# Designing a minibinder against an Enterococcus PemK/MazF toxin

The target, a type II toxin-antitoxin system PemK/MazF family toxin from Enterococcus: MQIDKSYVSNRDYRKGEIFEVYFPDDGSFAKFSIKGNHPAVVIQDSSFPRKTVLVVPITGLLDKFGNEKDLIPTDIMLSQTESFLTKDSIMKCEQISVLSRNDLGKRLGMLSSELIFLLDIQLMSVLELQNTVDQIVESEIIKRYGESDEEQGDIA

The starting design, a 90-residue helical minibinder: MRSIKEEVDEIIEFLDSLGIASAFALQALESGDVDRLASYIRDRRRLEELLELYDRIKRNYSEREVIRAFQEALKRLAREFLEELRRLRR

A model of the two together, with the target as the first chain:
């Protein structure tokens, strides 16, 4: 049965907002991709009229048999109050997805500032950005304070 | 008896004593990224001490417990960092 998906398409969104999102299932055999209606976290602001949005999905902590799913280090565990969901869940930070802006459904809430910080750490890891971040920080230190005697460039 | 929280806090204190930003170091430790840890901790003896602290935790706790404890620690560090940043911008 087809459900009418006429929800509003042009809302503003902020990084860290949690929405119900429809992930199309058009017969793909991508068995690791999430399909159907799932909560997801938007990972960018709506800074201009764009047609797409980047998200990371949220899935339940328990599988259909009631067993806890395996975790990987880039996952983020979310309690019910942290996610605004009815059960404990996992944010799958490595599963960055691009969706139509029209696929954003009901807004569920916003991640806390500390969870957005943790999300950013995980995204930097997923995208392997740590070296570039470290280099930029070192450059800014040198520009503002000059070279130190030790050339202490290890910035985490 | 020591809790996993106290053992993770020991790792954080160890990193702080070395002047290392804990968030990237903790994430690298949990993911097993030894090359990245070595880029932060050039002293091999100190790196080995850190790895032994972590191995002790892994021997005594499940992977799920370790991931949860590290994330709880990172949330506390993030909160403290953001509060300090607000004070400095005041």
């Amino acid at each position: 049965m087809q459900i009418d998906k006429s929800y509003v398409s042009n809302r503003d969104y902020r990084k860290g907002e949690i929405f119900e999102v429809y992930f199309p299932d058009d017969g793909s055999f991508a068995k690791f991709s999430i399909k159907g209606n799932h909560p997801a976290v938007v990972i960018q602001d709506s800074s201009f009229p764009r047609k797409t949005v980047l998200v990371v999905p949220i899935t339940g902590l328990l599988d259909k048999f009631g067993n806890e799913k395996d975790l990987i280090p880039t996952d983020i565990m979310l309690s019910q109050t942290e996610s605004f969901l009815t059960k404990d869940s996992i944010m799958k930070c490595e599963q960055i997805s691009v969706l139509s802006r029209n696929d954003l459904g009901k807004r569920l809430g916003m991640l806390s500032s500390e969870l957005i910080f943790l999300l950013d750490i995980q995204l930097m890891s997923v995208l392997e950005l740590q070296n570039t971040v470290d280099q930029i920080v070192e450059s800014e230190i040198i520009k503002r304070y000059g070279e130190s005697d030790e050339e202490q460039g290890d910035i985490a | 008896m020591r809790s996993i929280k106290e053992e993770v806090d020991e790792i954080i204190e160890f990193l702080d004593s070395l002047g290392i930003a804990s968030a990237f170091a903790l994430q690298a430790l949990e993911s097993g990224d030894v090359d990245r840890l070595a880029s932060y901790i050039r002293d091999r003896r100190r790196l080995e001490e850190l790895l032994e602290l972590y191995d002790r935790i892994k021997r005594n706790y499940s992977e799920r417990e370790v991931i949860r404890a590290f994330q709880e620690a990172l949330k506390r560090l993030a909160r403290e960092f953001l509060e300090e940043l607000r004070r400095l911008r005041r």

The site has a helical side and a more extended one. On the helical side, the target presents the hydrophobic Leu115, Phe117, Leu118, Ile121 and Met124 among polar neighbours such as Glu114, Gln122 and Ser125, with Gln130 and Asp134 further along. On the other, a loop containing Glu68 and Leu71 to Asp75 leads into a strand at Ile76 and Met77, followed by the acidic Glu82. The binder lays its fifth helix across both sides and also reaches the target with its second and third helices.

All the structures and effects described here are computational predictions, assessed at the binding interface rather than measured. Each trial changes the binder and is compared with the template, the best design up to that point.

## The fifth helix, across the site

Trial 1, Ile67Thr + Phe81Tyr, is predicted to be harmless, with no real gain. The binder's Ile67 rests against target Leu71 and Ile72; threonine keeps Leu71 and trades Ile72 for Met77. Tyr81 meets target Phe117 just as phenylalanine does. Nearby, binder Arg64 loses its hydrogen bond to the backbone of target Lys69. The pair seems to preserve enough packing, and the template stays.

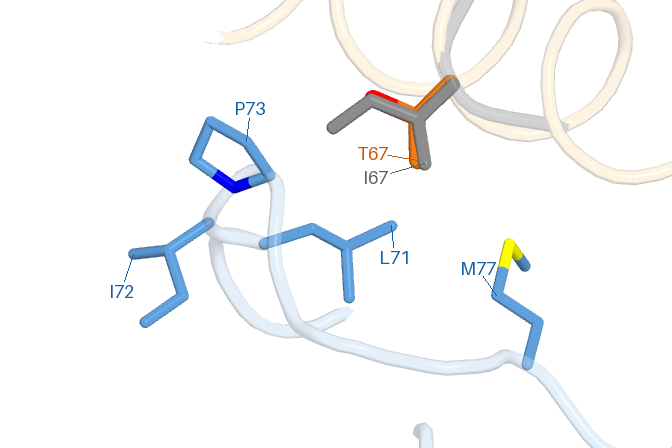
Ile67Thr beside target Leu71, Ile72, Pro73 and Met77, with the old side chain in gray, the new one in orange and target residues in blue. Here and below, any dashes link polar atoms that lie close in one sampled model; a bond that most other predictions lack is treated as absent in the text.

In trial 2, Leu74Tyr leaves predicted binding about where it was. Both side chains lie against target Leu118. The ring apparently supplies the same hydrophobic contact without finding a new partner, and the change is not kept.

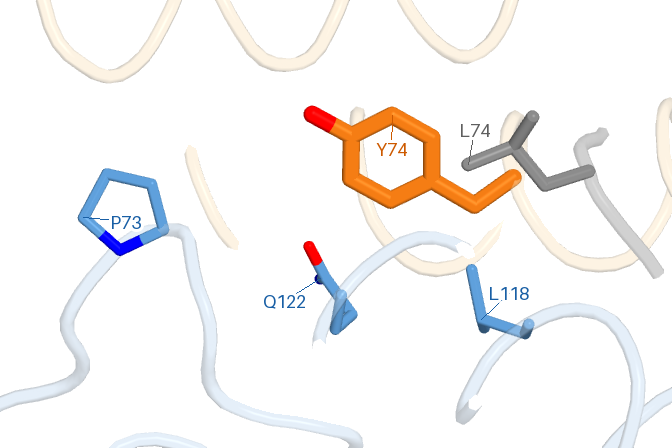
Leu74Tyr with target Pro73, Leu118 and Gln122.

Arg68Met, in trial 3, is predicted to be harmless and is also left behind. Methionine takes over arginine's contact with target Met77, suggesting that this contact needs a greasy chain more than a charge. Elsewhere, binder Gln27 and Tyr40 gain contacts with target Ser125 and Asp134 respectively, while Arg36 loses its salt bridge to Asp134 and Arg64 its backbone hydrogen bond.

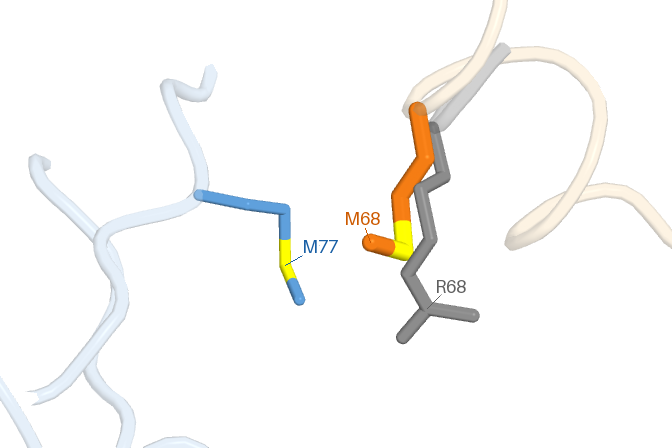
Arg68Met next to target Met77.

Trial 4, Gln71Phe, is predicted to weaken binding greatly. The binder's Gln71 sits against target Ile76 and hydrogen-bonds to the backbone of Asp75 and Met77. With phenylalanine, the binder can no longer be placed reliably on the target. A likely reason is that these backbone groups need a polar partner, which a phenyl ring cannot provide.

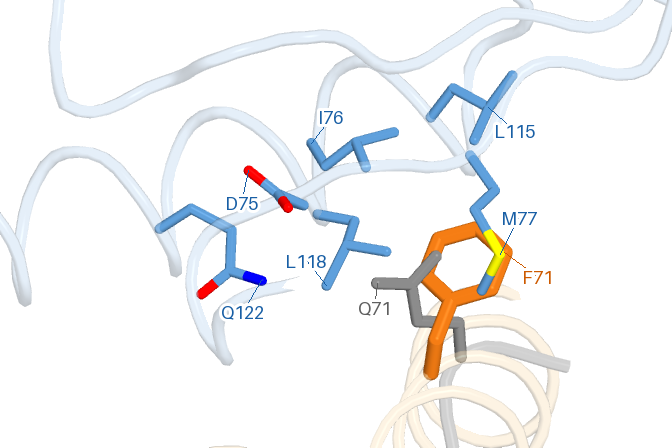
Gln71Phe among target Asp75, Ile76, Met77, Leu115, Leu118 and Gln122.

For trial 5, Ile67Phe + Gln71Leu, the prediction is very harmful. No dependable binding arrangement emerges, so there are no new contacts to inspect. Leucine is closer to glutamine in size but also lacks its hydrogen-bonding amide. That fits the previous trial, though the ring replacing Ile67 beside target Leu71 and Ile72 may share the blame.

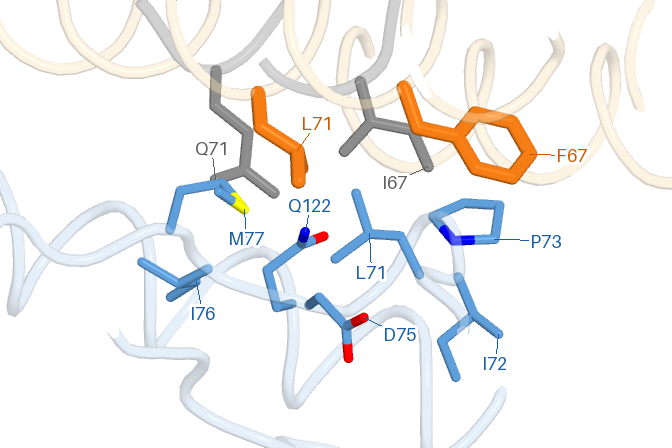
Ile67Phe + Gln71Leu along target Leu71, Ile72, Pro73, Asp75, Ile76 and Met77.

Trial 6 combines Arg64Glu + Leu74Tyr + Lys75Ala and is predicted to weaken binding sharply. Again the binder's placement is uncertain. In the template, Arg64 forms a salt bridge with target Glu68, and Lys75 forms one with target Glu82 while resting on Leu115. Glu64 would face a like charge, and Ala75 has neither charge nor reach. Since Leu74Tyr is tolerated alone, suspicion falls on the other two changes, which this trial cannot separate.

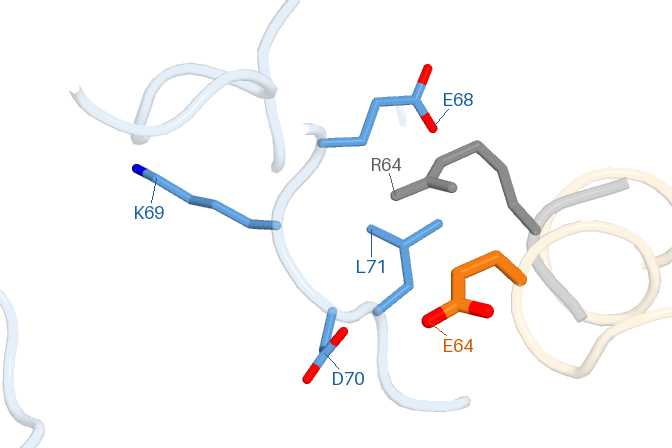
Arg64Glu facing target Glu68, Lys69, Asp70 and Leu71.

## The second helix and its neighbours

Gln27Asp + Glu30Pro, trial 7, is predicted to make little difference. On the binder's second helix, Asp27 keeps glutamine's contact with target Ile121 and its hydrogen bond to Ser125. Pro30 only grazes target Pro73, where glutamate makes a fuller contact. Proline often disrupts helices, but the pair is tolerated here. Neither change is kept.

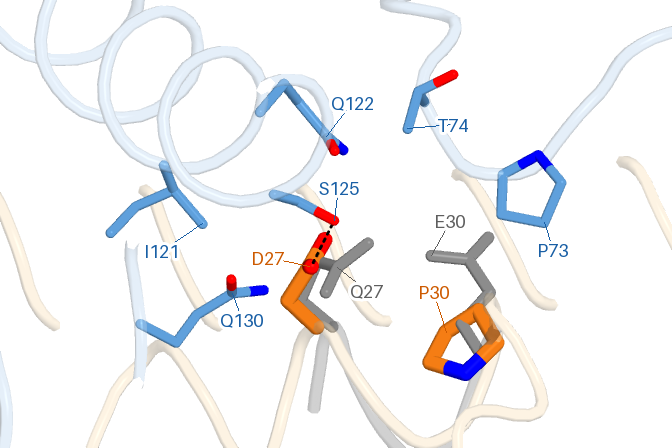
Gln27Asp + Glu30Pro near target Pro73, Ile121, Gln122 and Ser125.

Trial 8 makes Gln27Asn, which is predicted to be harmless. The shorter amide gives up target Ile121 and the Ser125 hydrogen bond, and merely brushes Gln122, Ser125 and Gln130. Binder Tyr40 meanwhile settles against target Asp134. Glutamine's contacts therefore look dispensable, and the template is unchanged.

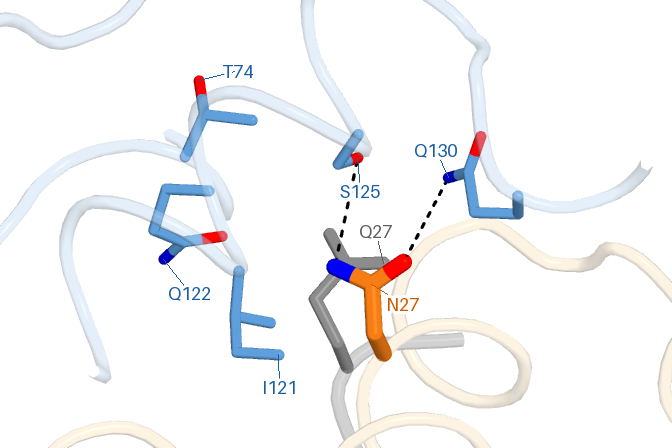
Gln27Asn with target Ile121, Gln122, Ser125 and Gln130.

In trial 9, Gln27His + Ile67Lys is predicted to strengthen binding, and it becomes the template. His27 lies against target Ile121 and Ser125 and hydrogen-bonds to Gln122. Lys67 runs along target Leu71, Asp75 and Met77 and bonds to the backbone of Pro73 and Asp75. Lysine plausibly suits this loop because its carbon chain can cover hydrophobic residues while its amino group reaches backbone carbonyls.

The binder also shifts on the target. Its Glu30 leaves target Pro73, its Gln71 loses the Asp75 backbone bond, and its Glu72 comes near the like-charged target Glu82. The predicted gain comes despite these costs and cannot be assigned to either change alone.

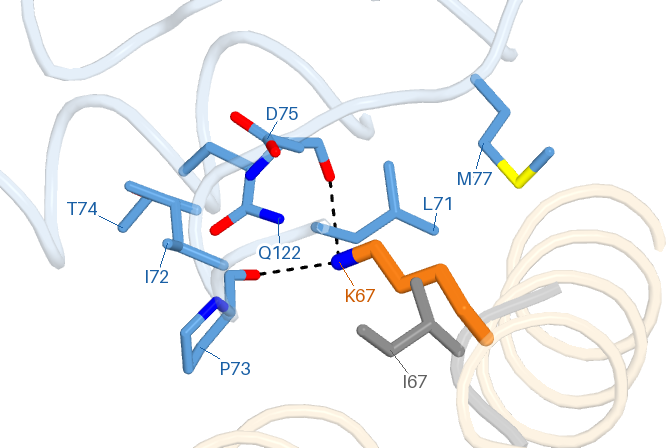
Ile67Lys beside target Leu71, Ile72, Pro73, Asp75 and Met77.

## Along the target's loop, strand and helix

Lys67Tyr, trial 10, is predicted to be very harmful. Tyrosine keeps target Leu71 and bonds to the backbone of Ile72, but loses lysine's backbone bonds to Pro73 and Asp75 and its contact with Met77. Other polar contacts appear, including a salt bridge from binder Arg68 to target Glu68, without making up the loss. Lysine's particular fit to the loop seems to matter in this template.

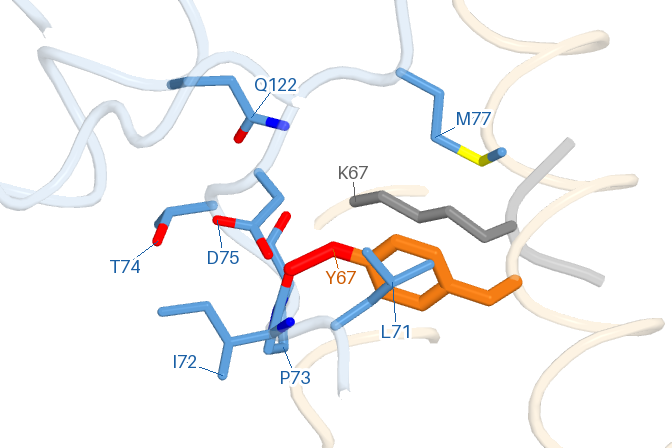
Lys67Tyr against target Leu71, Ile72, Pro73, Asp75 and Met77.

Trial 11, Asp16Ser + Gln71Met, is predicted to weaken binding severely. Position 16, on the binder's first helix, has no lasting contact with the target in either form. Met71 still touches target Ile76 but loses Met77, backbone hydrogen bond included. Binder His27 also loses its bond to target Gln122, and Lys67 its contact with Met77. Position 71 is the likelier cause: even a flexible side chain of similar length does not seem to stand in for the amide.

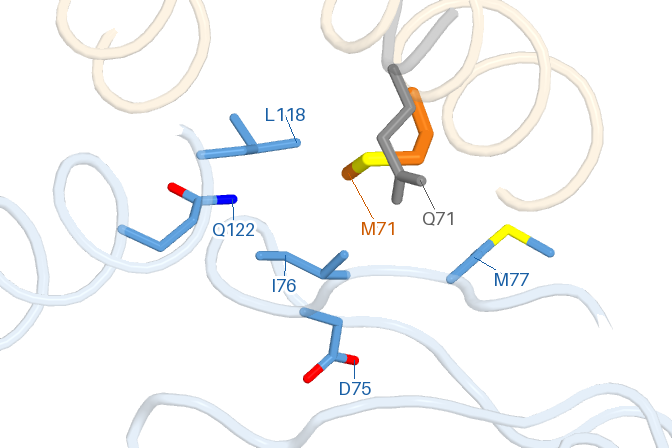
Gln71Met with target Asp75, Ile76, Met77, Leu118 and Gln122.

With Tyr40His + Leu74Val + Lys75His in trial 12, predicted binding is much weaker. His40 loses tyrosine's light touch on target Asp134, and Val74 hardly reaches Leu118, which leucine rests against. His75 keeps target Glu114 but gives up Leu115, Leu118 and the Glu82 salt bridge. Binder Phe81 also comes away from target Phe117. The shorter side chains appear to loosen the fifth helix's hold, though no single change is isolated.

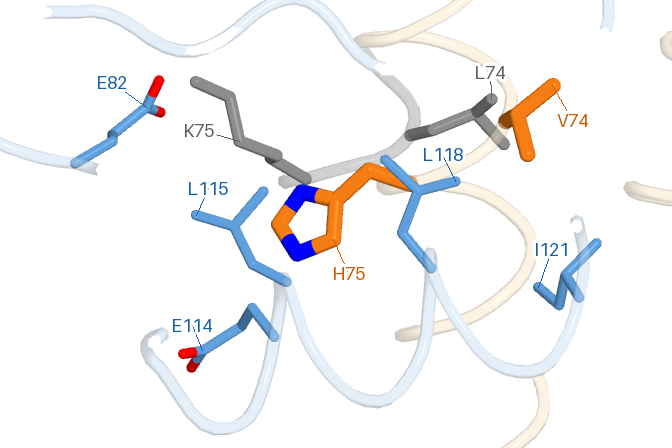
Leu74Val + Lys75His facing target Glu82, Glu114, Leu115, Leu118 and Ile121.

Trial 13 tries Lys67Trp and is predicted to be harmful. Of lysine's partners, tryptophan retains only target Leu71, and the backbone bonds disappear. As with tyrosine, a ring seems unable to reproduce lysine's fit. Binder Tyr40 gains a hydrogen bond to target Asp134, but the contacts do not clearly explain why this trial costs less than Lys67Tyr.

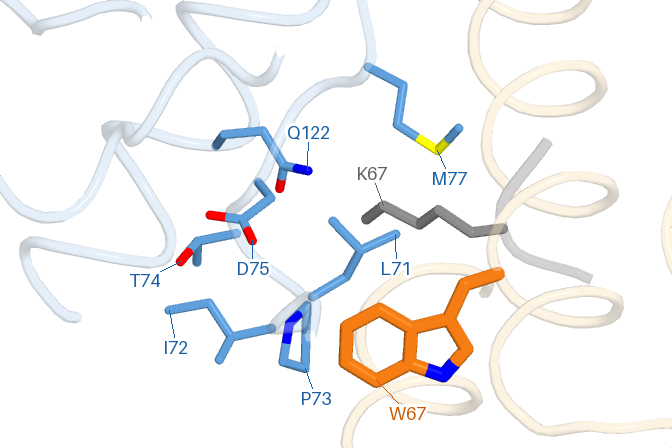
Lys67Trp beside target Leu71, Ile72, Pro73, Asp75 and Met77.

## The rim of the interface and the fifth helix's far end

Leu18Arg + Gly19Arg, in trial 14, is predicted to be harmless. These positions, at the end of the binder's first helix and in the following loop, make no persistent contact with the target before or after. The added charges seem to find no partner, and they are not carried forward.

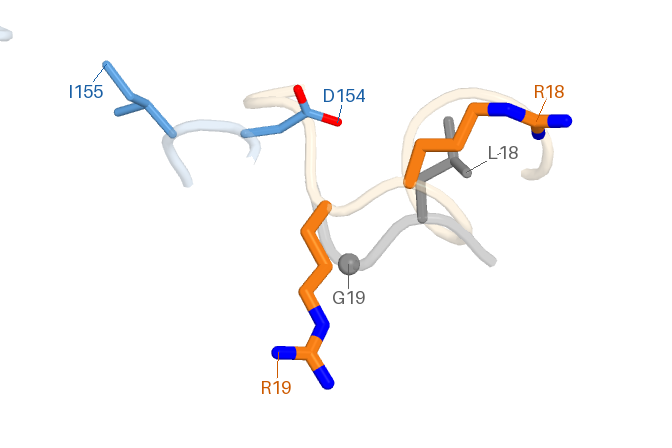
Leu18Arg + Gly19Arg with target Asp154 and Ile155.

Trial 15, Leu82Tyr, is predicted to be helpful and gives a new template. Near the far end of the fifth helix, leucine touches only target Ser113, whereas tyrosine also reaches Phe117. Binder Ala23 now meets Phe117 too, and Gln71 adds a contact with target Leu118. The larger ring probably helps by covering more of the target's aromatic side chain.

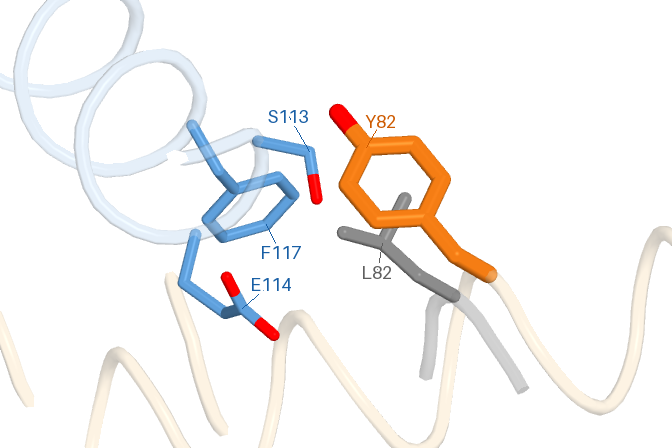
Leu82Tyr next to target Ser113, Glu114 and Phe117.

In trial 16, Lys75Gly is predicted to weaken binding. Lysine pairs with target Glu82 and lies across Glu114, Leu115 and Leu118, while glycine only skims Glu114 and Leu118. Binder Arg68 picks up a salt bridge to Glu82, yet the design still falls behind. This suggests that lysine's long chain matters as well as its charge, although glycine may also destabilize the helix.

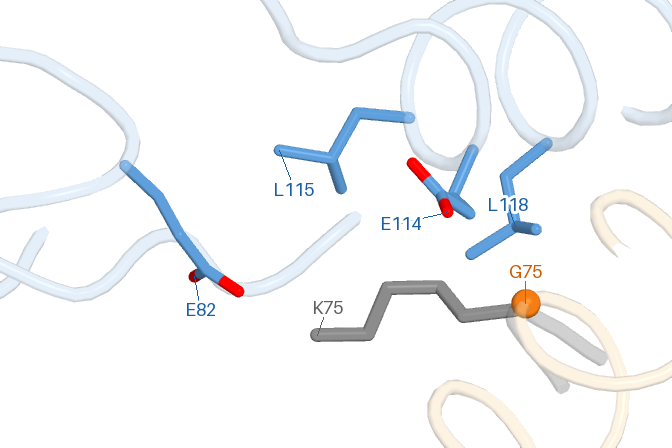
Lys75Gly facing target Glu82, Glu114, Leu115 and Leu118.

Ala21Arg + Tyr40Phe + Glu63Asp, trial 17, is predicted to strengthen binding, and all three changes are kept. The binder's loop position 21 stays clear of the target. Phe40 lacks the hydroxyl with which Tyr40 bonds to target Asp134 in the template, and only brushes that residue. Asp63 loses glutamate's faint contact with target Leu71, and binder Arg36 loses a hydrogen bond to target Asn131. These contacts do not explain the improvement, and no one change can be credited.

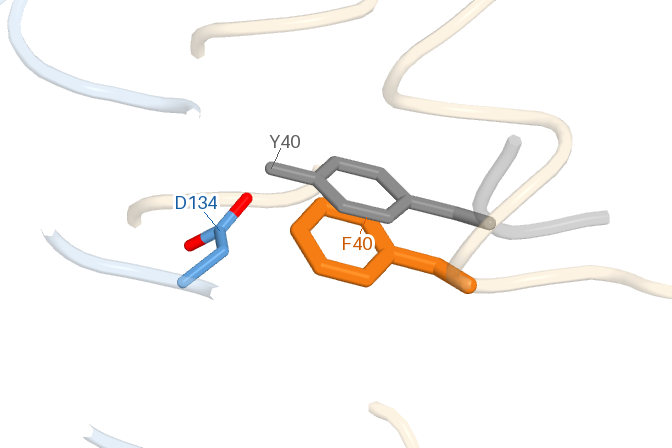
Tyr40Phe beside target Asp134.

## The whole interface

The best design overall is that of trial 17, carrying Ala21Arg + Gln27His + Tyr40Phe + Glu63Asp + Ile67Lys + Leu82Tyr. Its interface is modelled with confidence, and it is predicted to bind much more strongly than the starting design.

Its sequence: MRSIKEEVDEIIEFLDSLGIRSAFALHALESGDVDRLASFIRDRRRLEELLELYDRIKRNYSDREVKRAFQEALKRLAREFYEELRRLRR

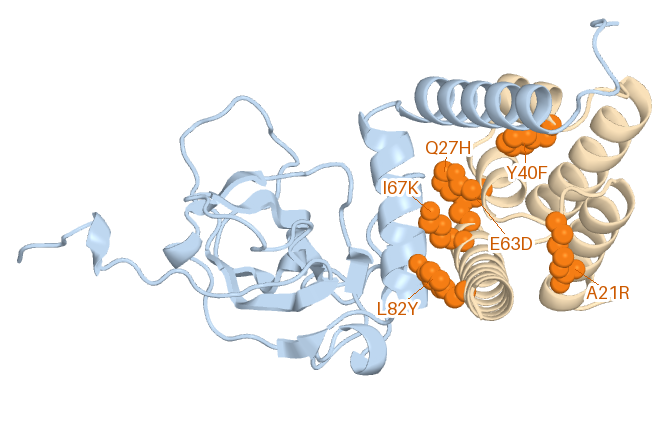
The final complex, with the target in pale blue, the binder in pale orange and the side chains that differ from the start as orange spheres.

The predictions favor a fifth helix that brings long polar side chains to the target's loop and strand. Binder Gln71 supplies an amide for the backbone of target Met77, and Lys67 reaches the backbone of Pro73 and Asp75. Lys75 pairs with target Glu82 while covering Leu115 and Leu118. Arg64 complements target Glu68, though it is never changed alone.

Against the target's helix, the predictions favor hydrophobic bulk: leucine or tyrosine at binder position 74 for Leu118, and rings at 81 and 82 for Phe117. Binder Phe24, which is never varied, covers target Ile121 and Met124. Position 27 accepts several polar side chains, with histidine in the best design, and position 68 tolerates losing its charge.

The changes to avoid, by these predictions, are nonpolar replacements for the binder's Gln71, aromatic rings in place of Lys67, and shorter side chains at 75. Reversing the charge at 64 and shrinking position 74 are also suspect, though each appears only alongside other changes.